User: The target is Gar1, an H/ACA RNA-protein complex protein from Methanosarcinales. Where does this 87-residue minibinder sit on it?

Target: MKTLGTVLHTSSHKNLIVRGDENKKTLLPRMNNVVFNRKMKKLGKVNDVFGPVDHPYFSVRLYQNVANEELLNLKHKHVYVK

Starting binder: MRLSEEIVKALIPVLKKFKKEAELPEVAEDIQYLIDKLRENNFTRKEVIGMIKFVEYLIEEAPPSLEEAVKIARKYLKKVEEVLAAN

Structure prediction before any mutation:
Amino acid sequence: MKTLGTVLHTSSHKNLIVRGDENKKTLLPRMNNVVFNRKMKKLGKVNDVFGPVDHPYFSVRLYQNVANEELLNLKHKHVYVK
Amino acid sequence: MRLSEEIVKALIPVLKKFKKEAELPEVAEDIQYLIDKLRENNFTRKEVIGMIKFVEYLIEEAPPSLEEAVKIARKYLKKVEEVLAAN
């Protein structure tokens, strides 16, 4: 499992917004890579990469089974890709 | 690639307004980075694509108080997309 980055928030369109970590080599995940929480639960798939090239942001389209309370608990936590 | 001075002069004030209203310090820092990149005005294609998508993100998350800045940002993003397509 590789760190994708740190969760900033959920967007107005129910995507998880993840900022890549500055202290690690920037990961360039493939579109549709599955994103996991620390406990290996599938959260969704990467659906966009944006922001500065040296500090990319990722938009993660969440699966329907991810509850809002789980999303609030993810704020400021790491999320992962394989 | 270089954006026209018209585009740069329009986008910098808009980004300053987005930065002032940004709730997350990480986002404010990255907006400032983009302002600095616009002043340098020397982009790779990847940097222009990333900038377009980042400004689209800022537009989607903008509070209603930024409605006029959003209108200007949308107008000039279309011009940036035209430059990207031509290069």

Reply: Mainly through helices 2 and 3, it covers target strands bearing His9, Arg19, Asp48, Phe50 and Tyr57, and loops around Ser12 and Pro52. All structures and outcomes here are computed predictions about the interface, not measurements.

User: What about mutating aspartate 30 to serine and glutamate 60 to serine? Asp30 contacts target Arg19, Pro52 and Tyr57; Glu60 grazes target Ser12 and His13.

Reply: The pair is predicted to boost binding greatly and becomes the incumbent, the design to build on. Ser30 loses the Arg19 salt bridge but still hydrogen-bonds to target Tyr57, as binder Glu26's backbone now does. Helix 2 may fit better, though neither mutation is isolated.

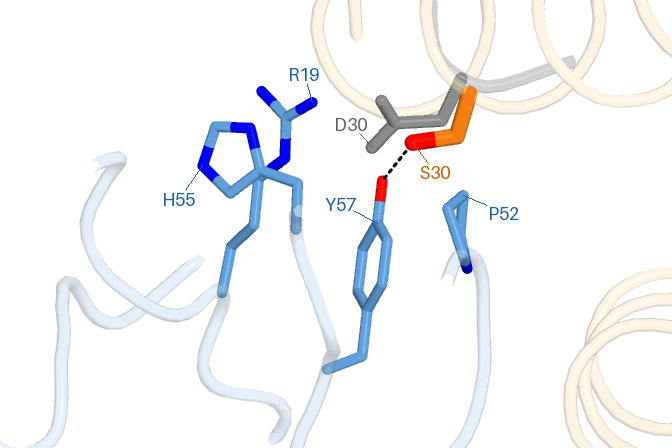
Aspartate 30 to serine, old side chain gray and new orange, with target Arg19, Pro52 and Tyr57 in blue. Dashes in these pictures mark polar contacts in a single prediction; the description keeps to bonds found in a majority of the models.

User: And tyrosine 33 to glutamine? Tyr33 rests on target Pro52.

Reply: Predicted binding diminishes sharply. No reliable pose emerges, suggesting the ring against proline matters.

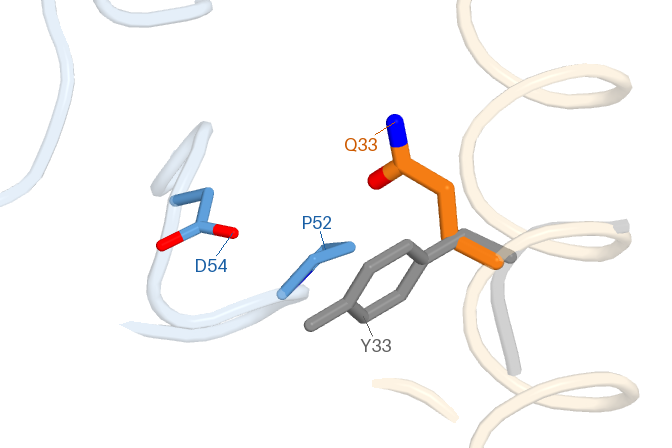
Tyrosine 33 to glutamine, near target Pro52 and Asp54.

User: Valine 70 to alanine? Val70, in helix 4, has no consistent target contact.

Reply: Expected binding hardly changes, so valine stays. Alanine likewise sits outside the interface.

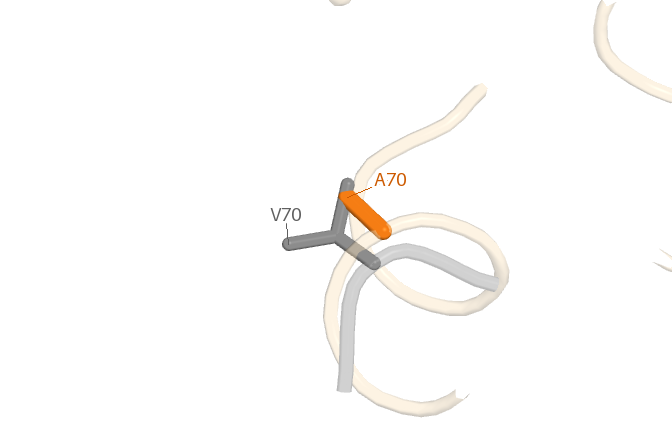
Valine 70 to alanine, with no target residue nearby.

User: Glutamate 26 to aspartate? Besides its backbone bond, Glu26 touches target Leu8 and Arg19.

Reply: This candidate boosts predicted binding and becomes the incumbent. Asp26 forms a salt bridge with Arg19, perhaps because the shorter side chain positions its charge better. Binder Glu29 loses its own Arg19 bridge, and Glu61 its contact with target His9.

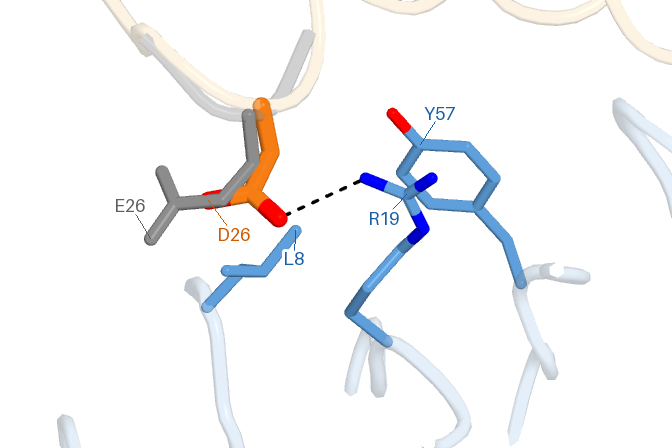
Glutamate 26 to aspartate, beside target Leu8, Arg19 and Tyr57.

User: Aspartate 26 to tryptophan, with tyrosine 57 to isoleucine? Asp26 holds that bridge; binder Tyr57 hydrogen-bonds to target His9 and lies against Ile17 and Phe50.

Reply: Modelled binding is greatly diminished, with no dependable pose. Lost polar bonds, lost ring packing or tryptophan's bulk could be responsible.

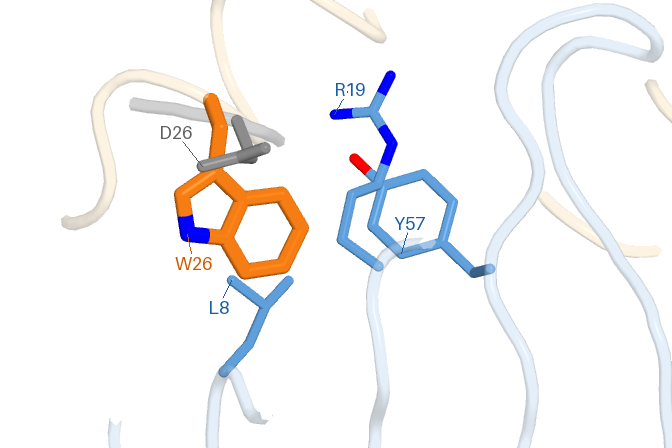
Aspartate 26 to tryptophan, overlaid on the earlier pose by target Leu8, Arg19 and Tyr57.

User: Glutamate 47 to aspartate? Glu47, in helix 3, leans on target Val53.

Reply: That is predicted to diminish binding steeply. Asp47 only brushes Val53, so the extra methylene probably supplies useful packing.

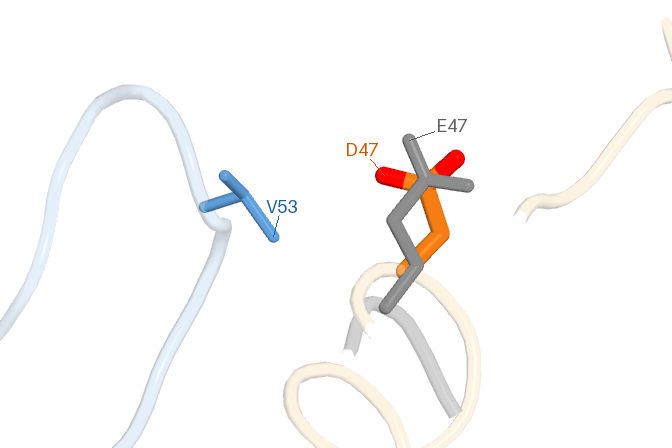
Glutamate 47 to aspartate, beside target Val53.

User: Leucine 34 to histidine, plus serine 60 to glutamate? Leu34, in helix 2, lacks a stable contact; Ser60 grazes target Ser12.

Reply: Together they boost computed binding, giving a new incumbent. His34 meets target Gly51 and Pro52, and Glu60 reaches target His13, plausibly broadening the interface.

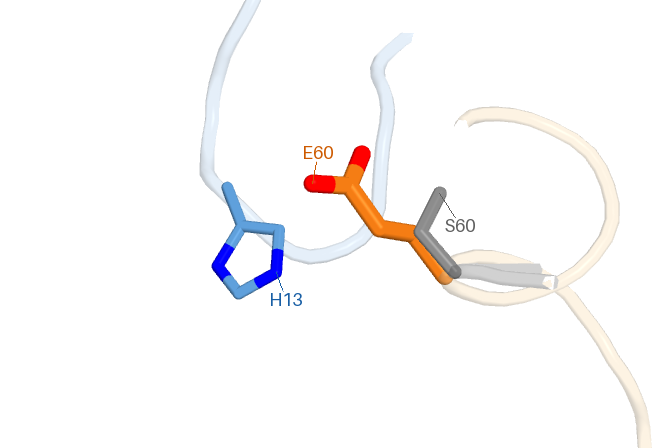
Serine 60 to glutamate, beside target His13.

User: Lysine 53 to asparagine, with glutamate 60 to glutamine? Lys53 salt-bridges target Asp48 and lies along Phe50; Glu60 touches target His13.

Reply: Binding is predicted to diminish greatly, and the pose is uncertain. Asparagine lacks lysine's charge and reach, though either mutation could contribute.

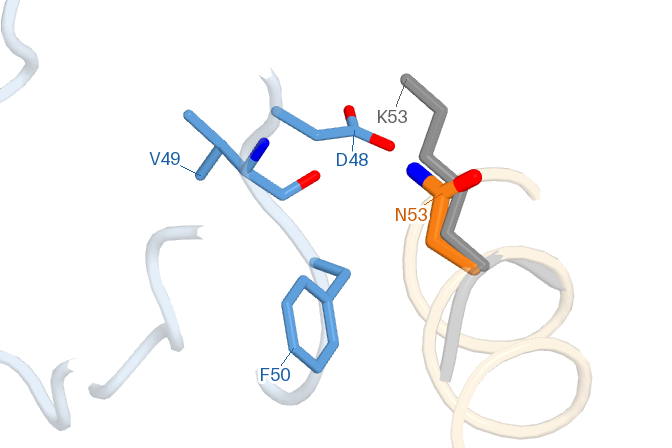
Lysine 53 to asparagine, overlaid on the earlier pose by target Asp48 and Phe50.

User: Phenylalanine 54 to leucine, and glutamate 61 to leucine? Phe54 sits against target Phe50, Gly51 and Tyr57; Glu61 touches target His9 and Ser11 and hydrogen-bonds to Ser12.

Reply: This pair severely diminishes expected binding. It has no convincing placement, perhaps because aromatic packing and hydrogen bonds disappear together.

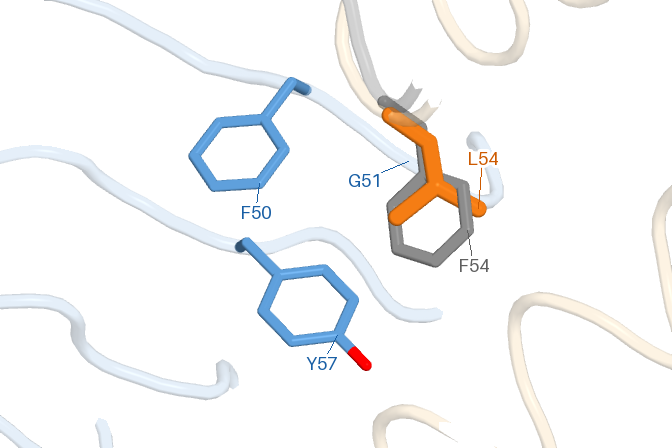
Phenylalanine 54 to leucine, overlaid on the earlier pose by target Phe50, Gly51 and Tyr57.

User: Histidine 34 to tyrosine? His34 covers target Gly51 and Pro52.

Reply: Predicted binding holds level, so histidine stays. Tyr34 keeps both contacts and hydrogen-bonds to Gly51's backbone, possibly offset by binder Glu47 losing target Val53.

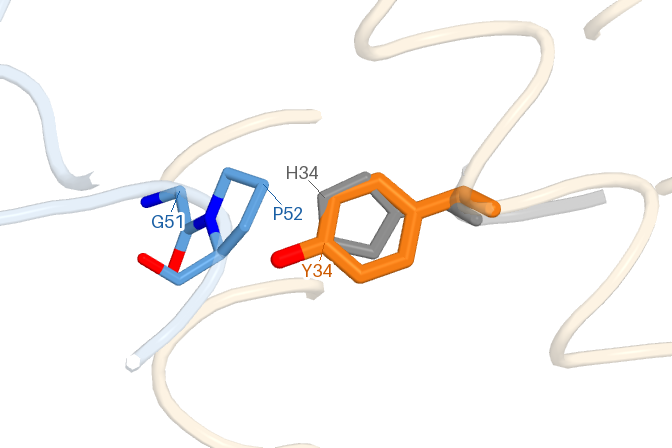
Histidine 34 to tyrosine, beside target Gly51 and Pro52.

User: Serine 30 to asparagine, with glutamate 60 to arginine? Ser30 touches target Pro52 and bonds to Tyr57; Glu60 meets target His13.

Reply: Computed binding diminishes markedly. Asn30 loses the hydrogen bond, and Arg60 merely skims target Ser12. Binder Asp26 gains packing against target Arg19, but Glu47, Lys53 and Phe54 lose theirs against target Val53, Asp48 and Tyr57 respectively, suggesting widespread loosening.

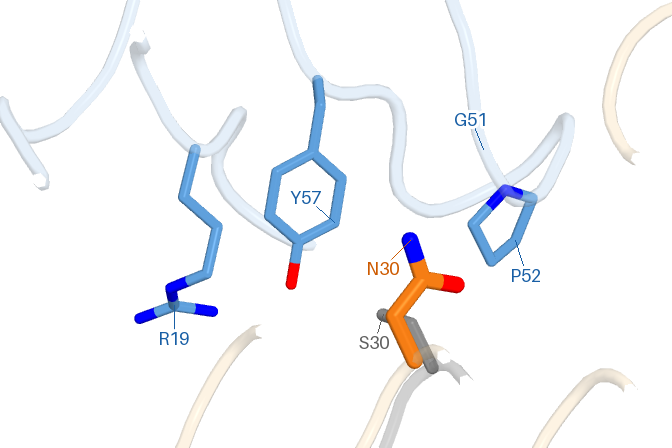
Serine 30 to asparagine, among target Arg19, Pro52 and Tyr57.

User: Aspartate 26 to glutamate, and serine 30 to aspartate? Both current residues bond to target Tyr57, and Asp26 bridges to target Arg19.

Reply: Restoring these starting residues is predicted to diminish binding. The salt bridge moves to Asp30 while the Tyr57 bonds persist, so Arg19 may be better engaged from position 26.

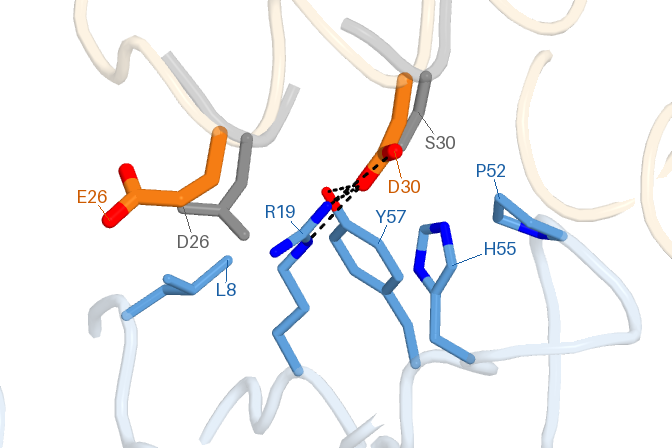
Serine 30 to aspartate and aspartate 26 to glutamate, near target Leu8, Arg19, Pro52 and Tyr57.

User: What if aspartate 26 to glutamate accompanies histidine 34 to phenylalanine? Those positions contact target Arg19 and the Gly51–Pro52 loop, respectively.

Reply: Modelled binding is about unchanged, and the incumbent stands. Glu26 loses the bridge, while Phe34 keeps the loop contacts. Either the bridge is dispensable or phenylalanine compensates.

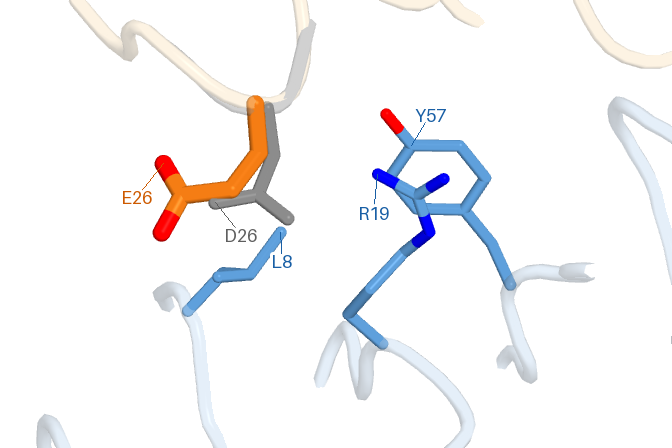
Aspartate 26 to glutamate, beside target Leu8, Arg19 and Tyr57.

User: Leucine 24 to lysine, with glutamate 61 to aspartate? Leu24, in a binder loop, touches target His9; Glu61 engages target His9, Ser11 and Ser12.

Reply: They greatly diminish predicted binding. The binder shifts, Lys24 pairs with target Asp48, and Asp61 has no lasting contact. The new salt bridge apparently cannot replace what is lost.

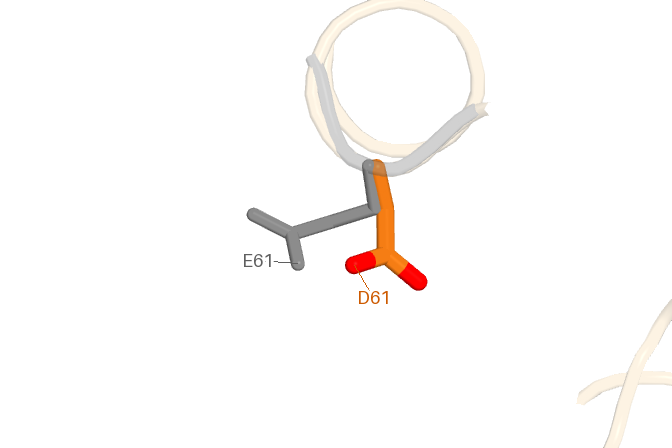
Glutamate 61 to aspartate, with the old binder overlaid on the new pose and no target residue nearby.

User: Phenylalanine 54 to asparagine, and glutamate 60 to aspartate? Phe54 adjoins target Phe50, Gly51 and Tyr57; Glu60 adjoins target His13.

Reply: Expected binding diminishes heavily, without a trustworthy pose. A small polar residue probably suits that aromatic patch poorly, though Asp60 may share the blame.

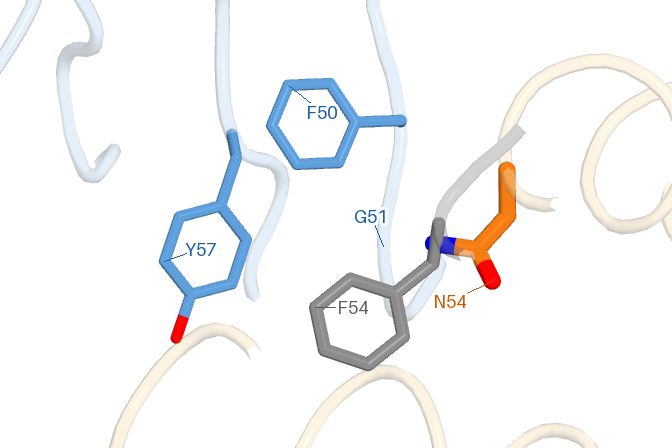
Phenylalanine 54 to asparagine, near target Phe50, Gly51 and Tyr57.

User: Glutamate 60 to glycine alone, at that His13 contact?

Reply: Little change in binding is predicted, so glutamate remains. Gly60's backbone hydrogen-bonds to target Ser12, perhaps replacing the lost packing.

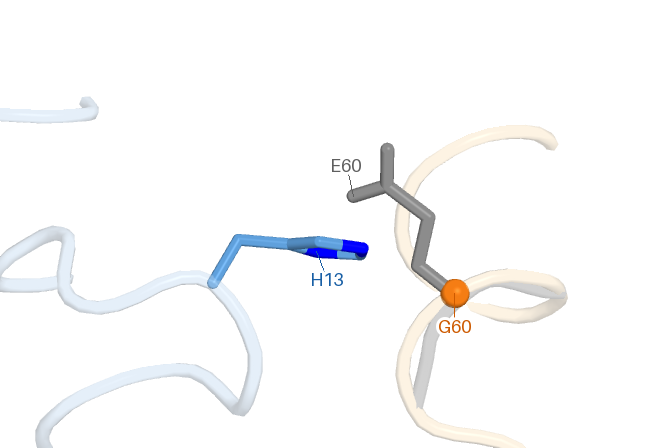
Glutamate 60 to glycine, beside target His13.

User: Valine 27 to methionine? Val27 just brushes target Tyr57.

Reply: This mutation strongly diminishes computed binding. Met27 presses against that tyrosine, but binder Leu24 loses target His9, so the added bulk may displace neighbors.

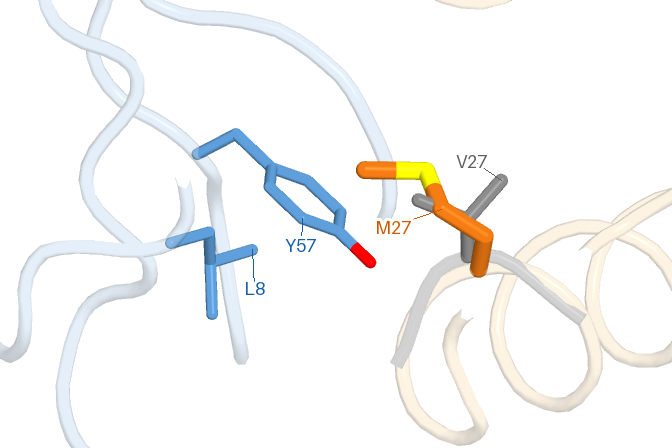
Valine 27 to methionine, near target Leu8 and Tyr57.

User: Glutamate 60 to serine, again where it meets target His13?

Reply: Binding is predicted to diminish greatly, with no reliable pose. The contacts don't explain this, since glycine is tolerated and earlier incumbents carry serine. It does caution against crediting His34 alone for the earlier paired gain.

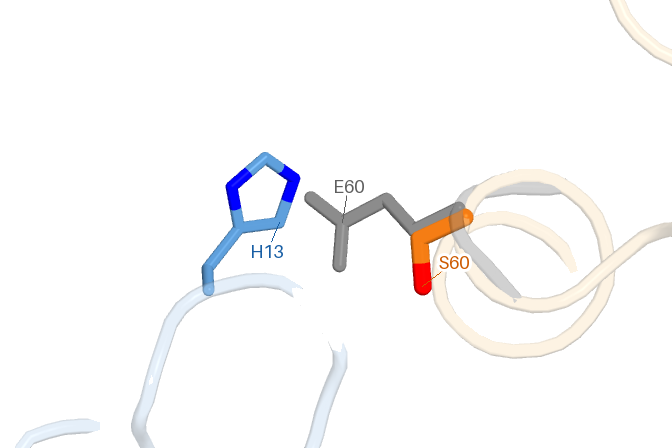
Glutamate 60 to serine, overlaid on the earlier pose by target His13.

User: Which candidate is best overall?

Reply: The incumbent carrying glutamate 26 to aspartate, aspartate 30 to serine and leucine 34 to histidine, with Glu60 restored. Its interface is confidently modelled, and the combination is predicted to boost binding greatly over the start.

Final binder: MRLSEEIVKALIPVLKKFKKEAELPDVAESIQYHIDKLRENNFTRKEVIGMIKFVEYLIEEAPPSLEEAVKIARKYLKKVEEVLAAN

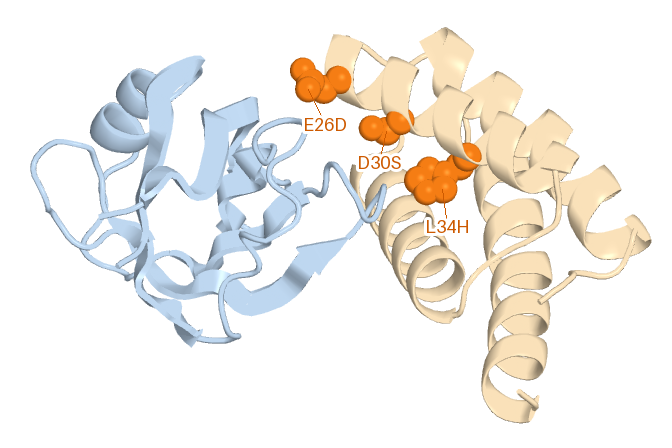
The final complex, target pale blue and binder pale orange, with side chains that differ from the start as orange spheres.

User: What does this target want from a binder?

Reply: On helix 2, the predictions favor Asp26 facing target Arg19, a small Ser30 bonding to target Tyr57, and rings at 33 and 34 over target Pro52. Histidine and tyrosine fare similarly at 34.

On helix 3, they favor aromatic Phe54 and Tyr57 around target Phe50, plus long charged side chains: Glu47 against target Val53, Lys53 pairing with target Asp48, and Glu61 bonding to target Ser12. Except for Glu47, that evidence comes from paired mutations. Binder Gly50, never mutated, bonds backbone to backbone with target Gly51.

The predictions argue against shortening those charged residues, removing the rings, or placing methionine at 27. Alongside His34, they favor glutamate or glycine at 60 over serine.